# Designing a minibinder against a ubiquitin-like domain-containing protein

Target, a ubiquitin-like domain-containing protein from Bilateria: QINLKLILVSGKTKEFLFYPSDCVGVITQHVYENWPSGWSDEVLPPRNILRLIYQGRFLHGNVTLGALHLHPGSTTVMHLVMREQLPEPNYQGLV

Starting binder, 68 residues: SDLKEKIRPLFEKFKKLRKSGGSDSSADEAFEQIFEALQEVLKEAFEDEEAMERYFTQFLDKAFEKDD

Modelled complex:
């Protein structure tokens, strides 16, 4: 099994175990359904979509952990973000 | 404008690191350092974690947009 350490933008972390055959879509759904109690400060509106970031890239839902050549028995860090599929984001002045 | 000035160097570092194509553990550490610095900037600029999350996602969307 592969140990994923997921990090939120807040800095909170949680580790999950998955199989190499698990794809990103299965992983994000599992995390959504098993939301850690320590993460309860964060609101999960029904429209949010969980995405995984690995090595500075968003992972597509069909990508498996095996396709990323991750090592069983070692811990791999990924960032978990909530991304709405709404019109263009409205935020202050980036770029 | 203060947020923009703090974010710009992180954005440039992120894009450079992605272009270098590092996939080893040292590249992972470099990405984590950028994300940690970004999280600190966002924590100071926003009190709401949802706003931080949206900005963080927009940062990544811009970094990925069409160029890479």
């Amino acid at each position: 099994q592969i140990n994923l350490k997921l990090i939120l933008v807040s800095g909170k972390t949680k580790e999950f175990l998955f199989y190499p055959s698990d794809c990103v879509g299965v992983i994000t759904q599992h995390v959504y359904e098993n939301w850690p109690s320590g993460w309860s400060d964060e609101v999960l509106p029904p429209r949010n979509i969980l995405r995984l970031i690995y090595q500075g890239r968003f992972l597509h839902g069909n990508v498996t952990l095996g396709a990323l050549h991750l090592h069983p028995g070692s811990t791999t860090v990924m960032h978990l973000v909530m991304r709405e599929q709404l019109p263009e984001p409205n935020y202050q002045g980036l770029v | 404008s203060d947020l923009k000035e703090k974010i710009r160097p992180l954005f440039e570092k992120f894009k450079k690191l992605r272009k270098s194509g590092g996939s080893d553990s040292s590249a992972d550490e470099a990405f984590e350092q950028i994300f940690e610095a970004l999280q600190e900037v966002l924590k100071e600029a926003f009190e709401d974690e949802e706003a931080m999350e949206r900005y963080f996602t927009q940062f990544l969307d811009k970094a990925f947009e069409k160029d890479d």

All structures and outcomes here come from computation, and none has been measured in an experiment.

## Design 1: L3G and F31L

The starting binder is our baseline, and it has no reliable docked position, so neither Leu3 (helix 1) nor Phe31 (helix 2) has a known partner. With glycine and leucine in their places, predicted binding is weaker.

This design does not dock convincingly either, so contacts cannot explain the drop. The baseline stays.

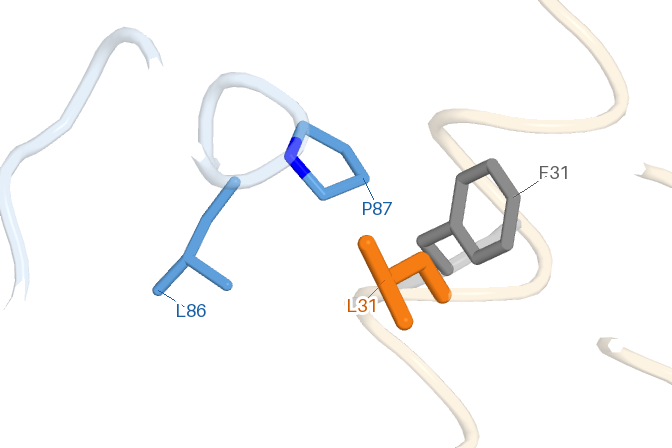
F31L near target Leu86 and Pro87, with the old binder laid onto the new pose, the old side chain gray, the new one orange and target residues blue. The close-ups each come from a single predicted structure, whose polar contacts are dashed; the text counts only contacts that most of the models share.

## Design 2: F35Y and F56W

Binder Phe35 (helix 2) gains a hydroxyl and Phe56 (helix 3) becomes a larger aromatic, again with no contacts to go on. Predicted binding weakens.

The placement is still uncertain and offers no structural reason. Both swaps are dropped.

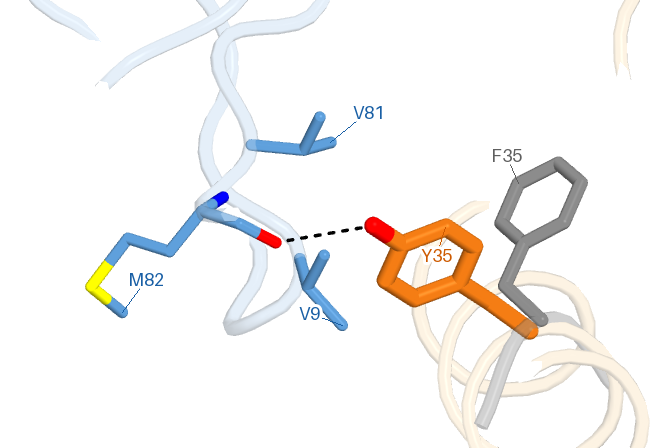
F35Y with target Val9, Val81 and Met82, the old binder overlaid on the new pose.

## Design 3: E53N and Q58S

Two helix 3 residues of the still undocked binder get shorter: Glu53 becomes asparagine and Gln58 becomes serine. Predicted binding is much stronger, and this becomes the baseline.

There is now a well-defined pose. Asn53 rests against target Val9 and Met82 and hydrogen bonds to the Met82 backbone, while Ser58 makes no lasting contact. A short, neutral amide plausibly suits this greasy spot with exposed backbone better than a charged glutamate does, though the two swaps are not tested separately.

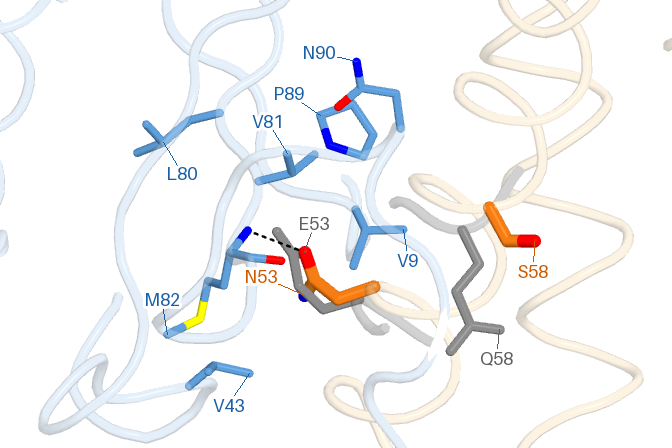
E53N and Q58S, with target residues including Val9, Val81 and Met82.

## Design 4: N53V and F56L

Valine replaces that new Asn53, and leucine replaces binder Phe56, whose ring lies against target Val9, Ile53 and Val81. The result is far weaker predicted binding.

The defined pose is gone. Valine's side chain cannot hydrogen bond and leucine fills less space than phenylalanine, so either could be responsible. Neither is kept.

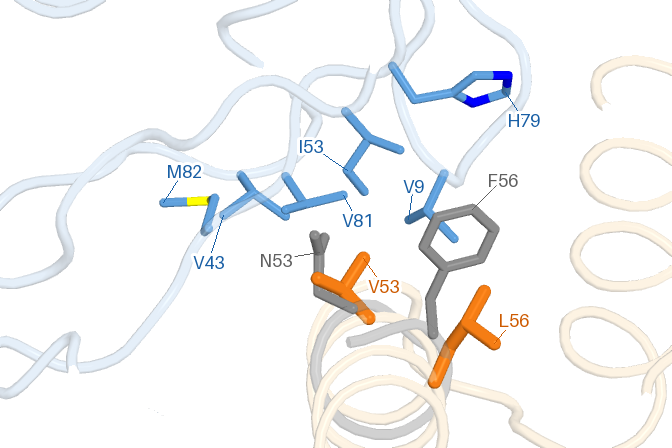
N53V and F56L overlaid on the earlier pose, near target Val9, Ile53, Val81 and Met82.

## Design 5: D28N and D61Q

Binder Asp28 (helix 2) hydrogen bonds to target Gln55, and Asp61 (helix 3) forms a salt bridge with target Arg83. Turning both into neutral amides weakens predicted binding sharply.

The binder no longer settles in one place. Asparagine could still make a hydrogen bond, but glutamine cannot make a salt bridge, so position 61 is the likelier cause. The baseline is unchanged.

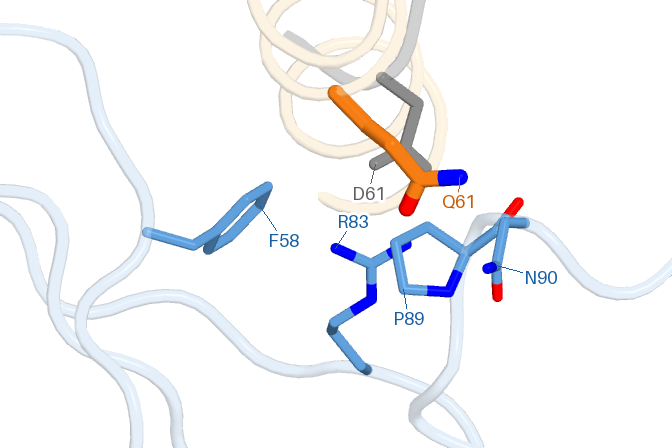
D61Q placed on the earlier pose, with target Phe58 and Arg83.

## Design 6: Q39M and E49T

Binder Gln39 (helix 2) hydrogen bonds to the backbone of target Leu8 and Val9 and leans on Val9. Glu49 (helix 3) sits close to the similarly charged target Glu42. With methionine and threonine, predicted binding is stronger, and both swaps carry forward.

Met39 gives up the hydrogen bonds but packs against target Val9 and His79. Thr49 only grazes target Val9, Ser10 and Glu42, and binder Glu32 picks up target Val77. The gain may reflect better nonpolar packing, less charge repulsion, or both.

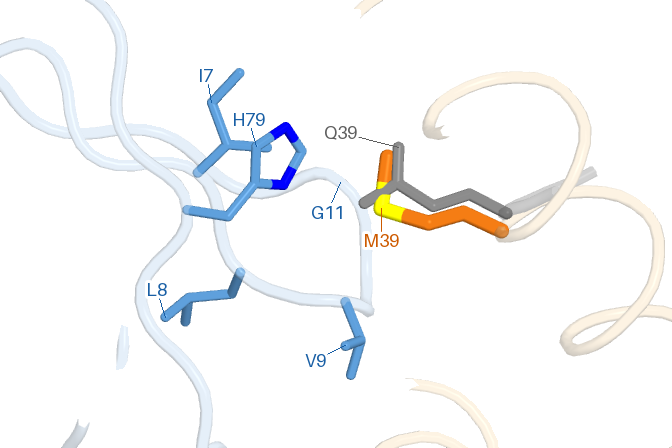
Q39M beside target Leu8, Val9 and His79.

## Design 7: F35L and D67A

Leucine replaces binder Phe35, which covers target Ile53, Gly56 and His79. Alanine replaces Asp67, a loop residue with no steady partner. Predicted binding comes out weaker, so the baseline holds.

Leu35 reaches only His79, and Ala67 stays uninvolved. Binder Glu32 and Met39 also lose His79, although Asp28 adds packing against target Gln55. The broad ring probably bridges this patch in a way leucine cannot.

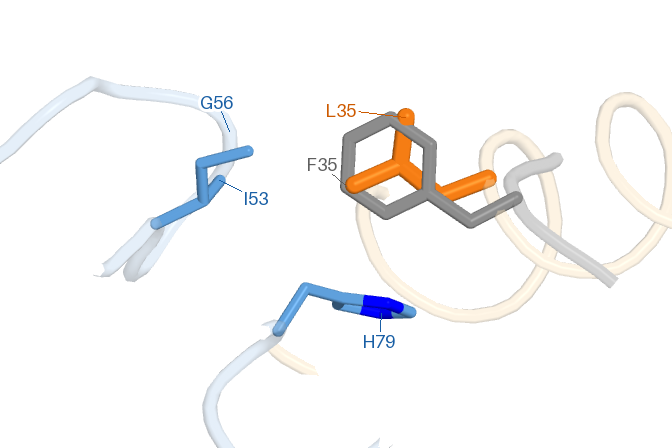
F35L with target Ile53, Gly56 and His79.

## Design 8: M39Q and T49D

Binder Met39, lying against target Val9 and His79, returns to glutamine, and the lightly touching Thr49 becomes aspartate. This gives weaker predicted binding, and both swaps are discarded.

Gln39 regains its backbone hydrogen bonds but loses His79, and Asp49 puts a negative charge back near target Glu42. Binder Lys43 adds packing and a backbone hydrogen bond at target Ser10. Extra hydrogen bonds apparently do not make up for the rest, but the roles of positions 39 and 49 remain entangled.

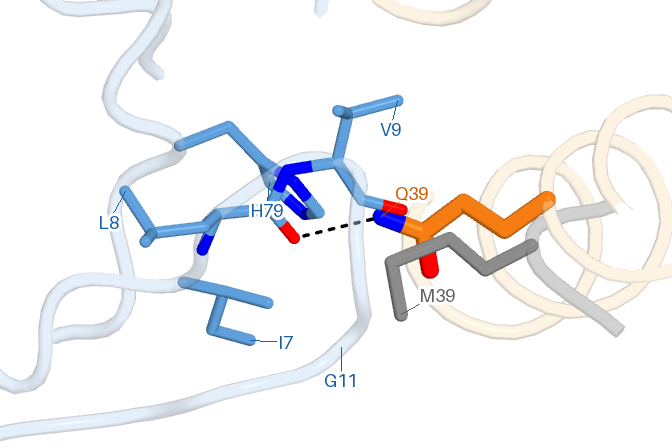
M39Q next to target Leu8, Val9 and His79.

## Design 9: L60W and D61T

Binder Leu60 (helix 3) sits against target Ile53 and Phe58, and its neighbor Asp61 pairs with Arg83. Tryptophan and threonine here make predicted binding much weaker.

No reliable pose remains. The bulky indole may not fit where leucine does, and threonine has no charge to offer the arginine. We keep the baseline.

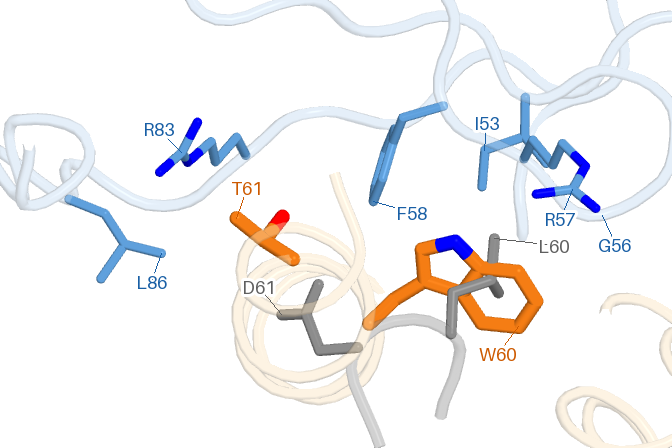
L60W and D61T, with target Ile53, Phe58 and Arg83.

## Design 10: E32K and D61R

Two binder acids become bases: Glu32 (helix 2), which touches target Val77 and His79 and hydrogen bonds to the latter, and Asp61, the partner of Arg83. Predicted binding falls steeply, and the design is set aside.

Docking becomes uncertain. Arginine at 61 would face another arginine, turning attraction into repulsion, and Lys32 may add to the damage.

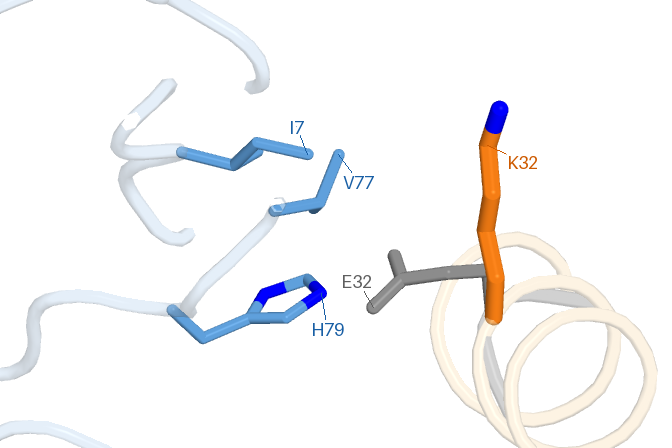
E32K superposed on the earlier pose, with target Ile7, Val77 and His79.

## Design 11: F56M and D61N

Methionine replaces the binder's Phe56 ring over target Val9, Ile53 and Val81, and asparagine replaces the salt-bridging Asp61. Predicted binding is far weaker, leaving the baseline in place.

The binder adopts a different pose, with Met56 against target His79 and Asn61 touching target Val9 and hydrogen bonding to its backbone. Removing the ring and the charge together likely leaves too little to hold the original arrangement.

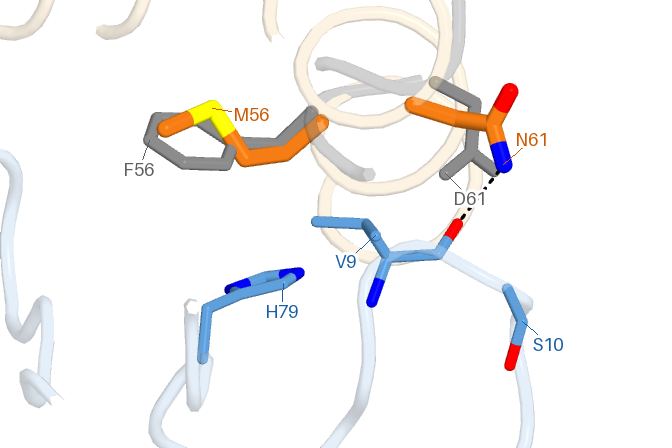
F56M and D61N near target Val9, Ser10 and His79, with the old binder overlaid on the new pose.

## Design 12: D28H and T57Y

Binder Asp28, hydrogen bonded to target Gln55, becomes histidine. Thr57 (helix 3), resting on target Phe58 and Val81, becomes tyrosine. The pair greatly weakens predicted binding and is not kept.

His28 trades the hydrogen bond for contact with target Tyr54, and Tyr57 touches Phe58 and Arg83 but leaves Val81. Binder Arg54 gains a salt bridge to target Glu84, and binder Phe64 reaches Phe58. Despite those additions, the larger rings may fit poorly, though the contacts do not fully explain so big a loss.

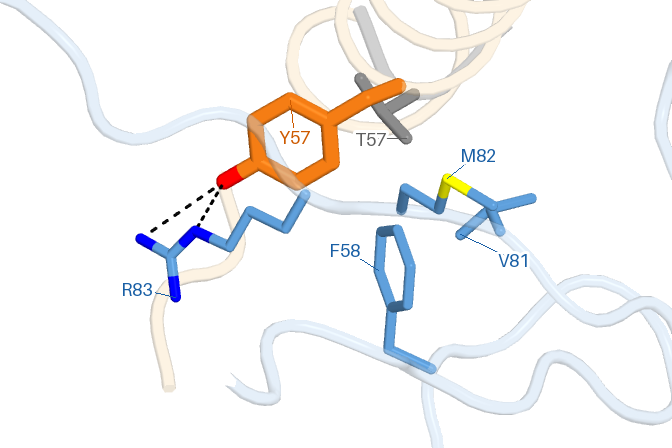
T57Y among target Phe58, Val81 and Arg83.

## Design 13: D28S and T57V

The same binder positions, Asp28 at target Gln55 and Thr57 at target Phe58 and Val81, now take serine and valine. Predicted binding strengthens, making this the new baseline.

Ser28 keeps the Gln55 hydrogen bond. Val57 keeps both of threonine's partners and adds Arg83, while binder Glu32 stops packing on target His79. Valine is shaped like threonine but has a methyl in place of the hydroxyl, which probably suits these nonpolar neighbors. Serine may contribute too.

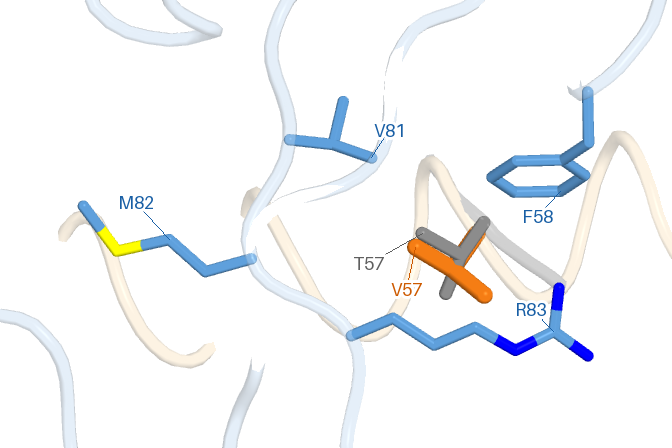
T57V among target Phe58, Val81 and Arg83.

## Design 14: E32K and F56Y

Lysine replaces binder Glu32, which rests on target Val77, and tyrosine replaces Phe56 over target Val9, Ile53 and Val81. Much weaker predicted binding follows, so neither swap stays.

The pose shifts. Lys32 has no stable contact, and Tyr56 touches Ile53 and His79 but leaves both valines. Binder Phe35 loses target Ile53 and Gly56, and Glu50 loses target Pro45. A hydroxyl may be unwelcome in this hydrophobic patch, but the charge reversal could matter as well.

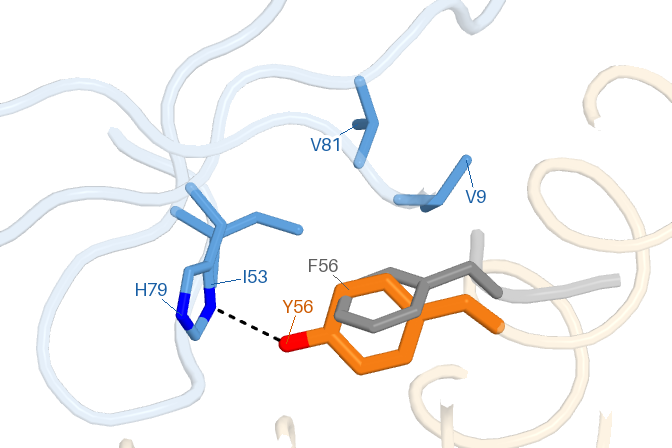
F56Y with target Val9, Ile53, His79 and Val81.

## Design 15: F31L and N53S

Binder Phe31, lying across target Gln55 and Gly56, becomes leucine. Asn53, which touches target Val9 and bonds to the Met82 backbone, becomes serine. Predicted binding is much weaker, and the baseline stands.

Leu31 keeps the same partners, but Ser53 only brushes Val9 and Met82 and makes no hydrogen bond. Binder Ser28, Phe35 and Glu50 lose target Gln55, Ile53 and Pro45, respectively. Serine looks too short for the job, although Leu31 may share the blame.

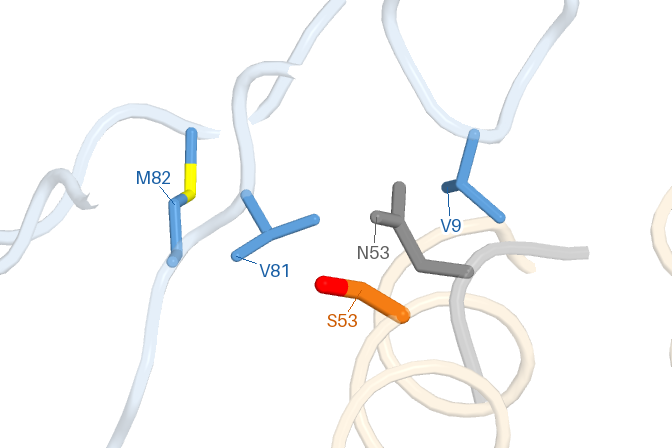
N53S beside target Val9, Val81 and Met82.

## Design 16: E50L and F56L

Leucine goes in at two helix 3 positions of the binder: Glu50, which touches target Pro45, and Phe56, which covers target Val9, Ile53 and Val81. Predicted binding is weaker, and both swaps are dropped.

Leu50 moves to target Val43. Leu56 loses Ile53 and scarcely reaches the valines, suggesting that this site needs the ring's size as well as its hydrophobicity.

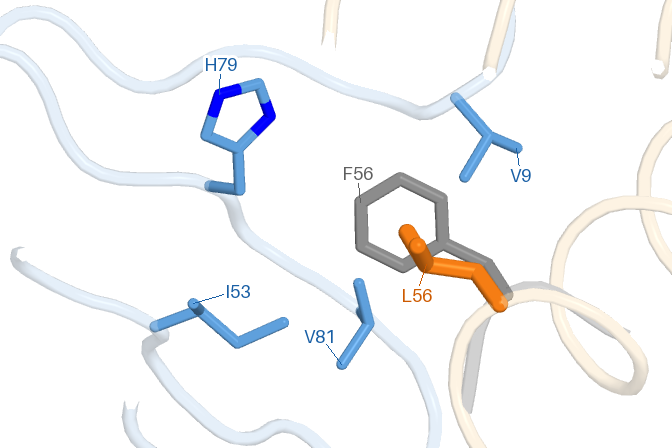
F56L with target Val9, Ile53 and Val81.

## Design 17: E32I and N53Y

Isoleucine replaces binder Glu32 at target Val77, and tyrosine replaces Asn53 at target Val9 and Met82. This makes predicted binding far weaker, and the baseline is retained.

The model finds no dependable pose. Tyrosine is probably too long to reproduce asparagine's backbone hydrogen bond, while the effect of Ile32 cannot be separated out.

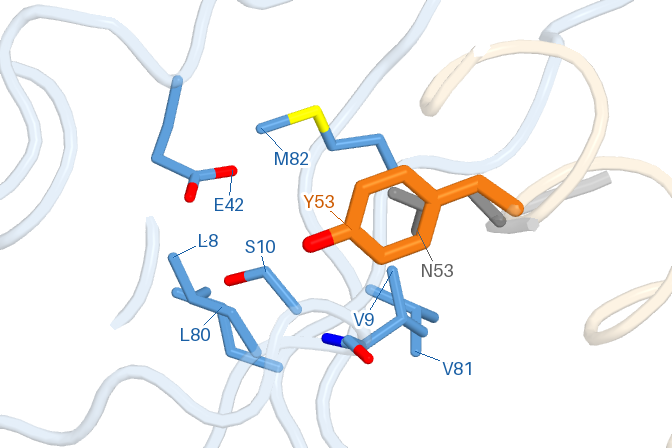
N53Y laid onto the earlier pose, near target Val9, Val81 and Met82.

## What this target wants from a binder

The best overall is design 13, which carries D28S, Q39M, E49T, E53N, T57V and Q58S. It has a well-defined modelled interface and much stronger predicted binding than the start.

Final binder: SDLKEKIRPLFEKFKKLRKSGGSDSSASEAFEQIFEALMEVLKEAFEDTEAMNRYFVSFLDKAFEKDD

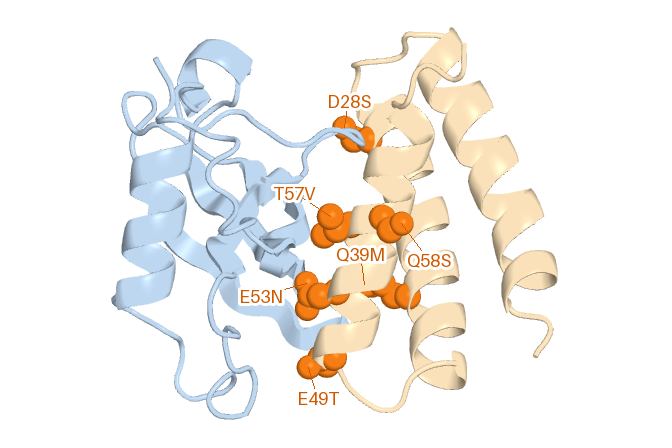
The final complex, with the target pale blue, the binder pale orange and side chains that differ from the start as orange spheres.

Every swap comes in a pair, so preferences at single positions are inferences. The predictions favor a hydrophobic face on binder helices 2 and 3, covering the target's strand residues Ile53, His79 and Val81 and loop residues Val9, Gly56 and Phe58. That means phenylalanine at binder positions 31, 35 and 56, methionine at 39, a compact valine at 57 and leucine at 60.

Around that face, they favor specific polar partners: binder Asn53 for the target's Met82 backbone, Asp61 for target Arg83, and a small hydrogen-bonding residue such as Ser28 for target Gln55. Glutamate remains the preferred residue at binder position 32, beside target Val77, and a neutral residue at 49 avoids repelling target Glu42.

The changes to avoid are shrinking or enlarging the phenylalanines, putting bulky rings at binder positions 28, 57 or 60, and placing an acid at 49 or a lysine at 32. Above all, the predictions favor keeping Asn53 and Asp61, since every design that replaces either has much weaker predicted binding.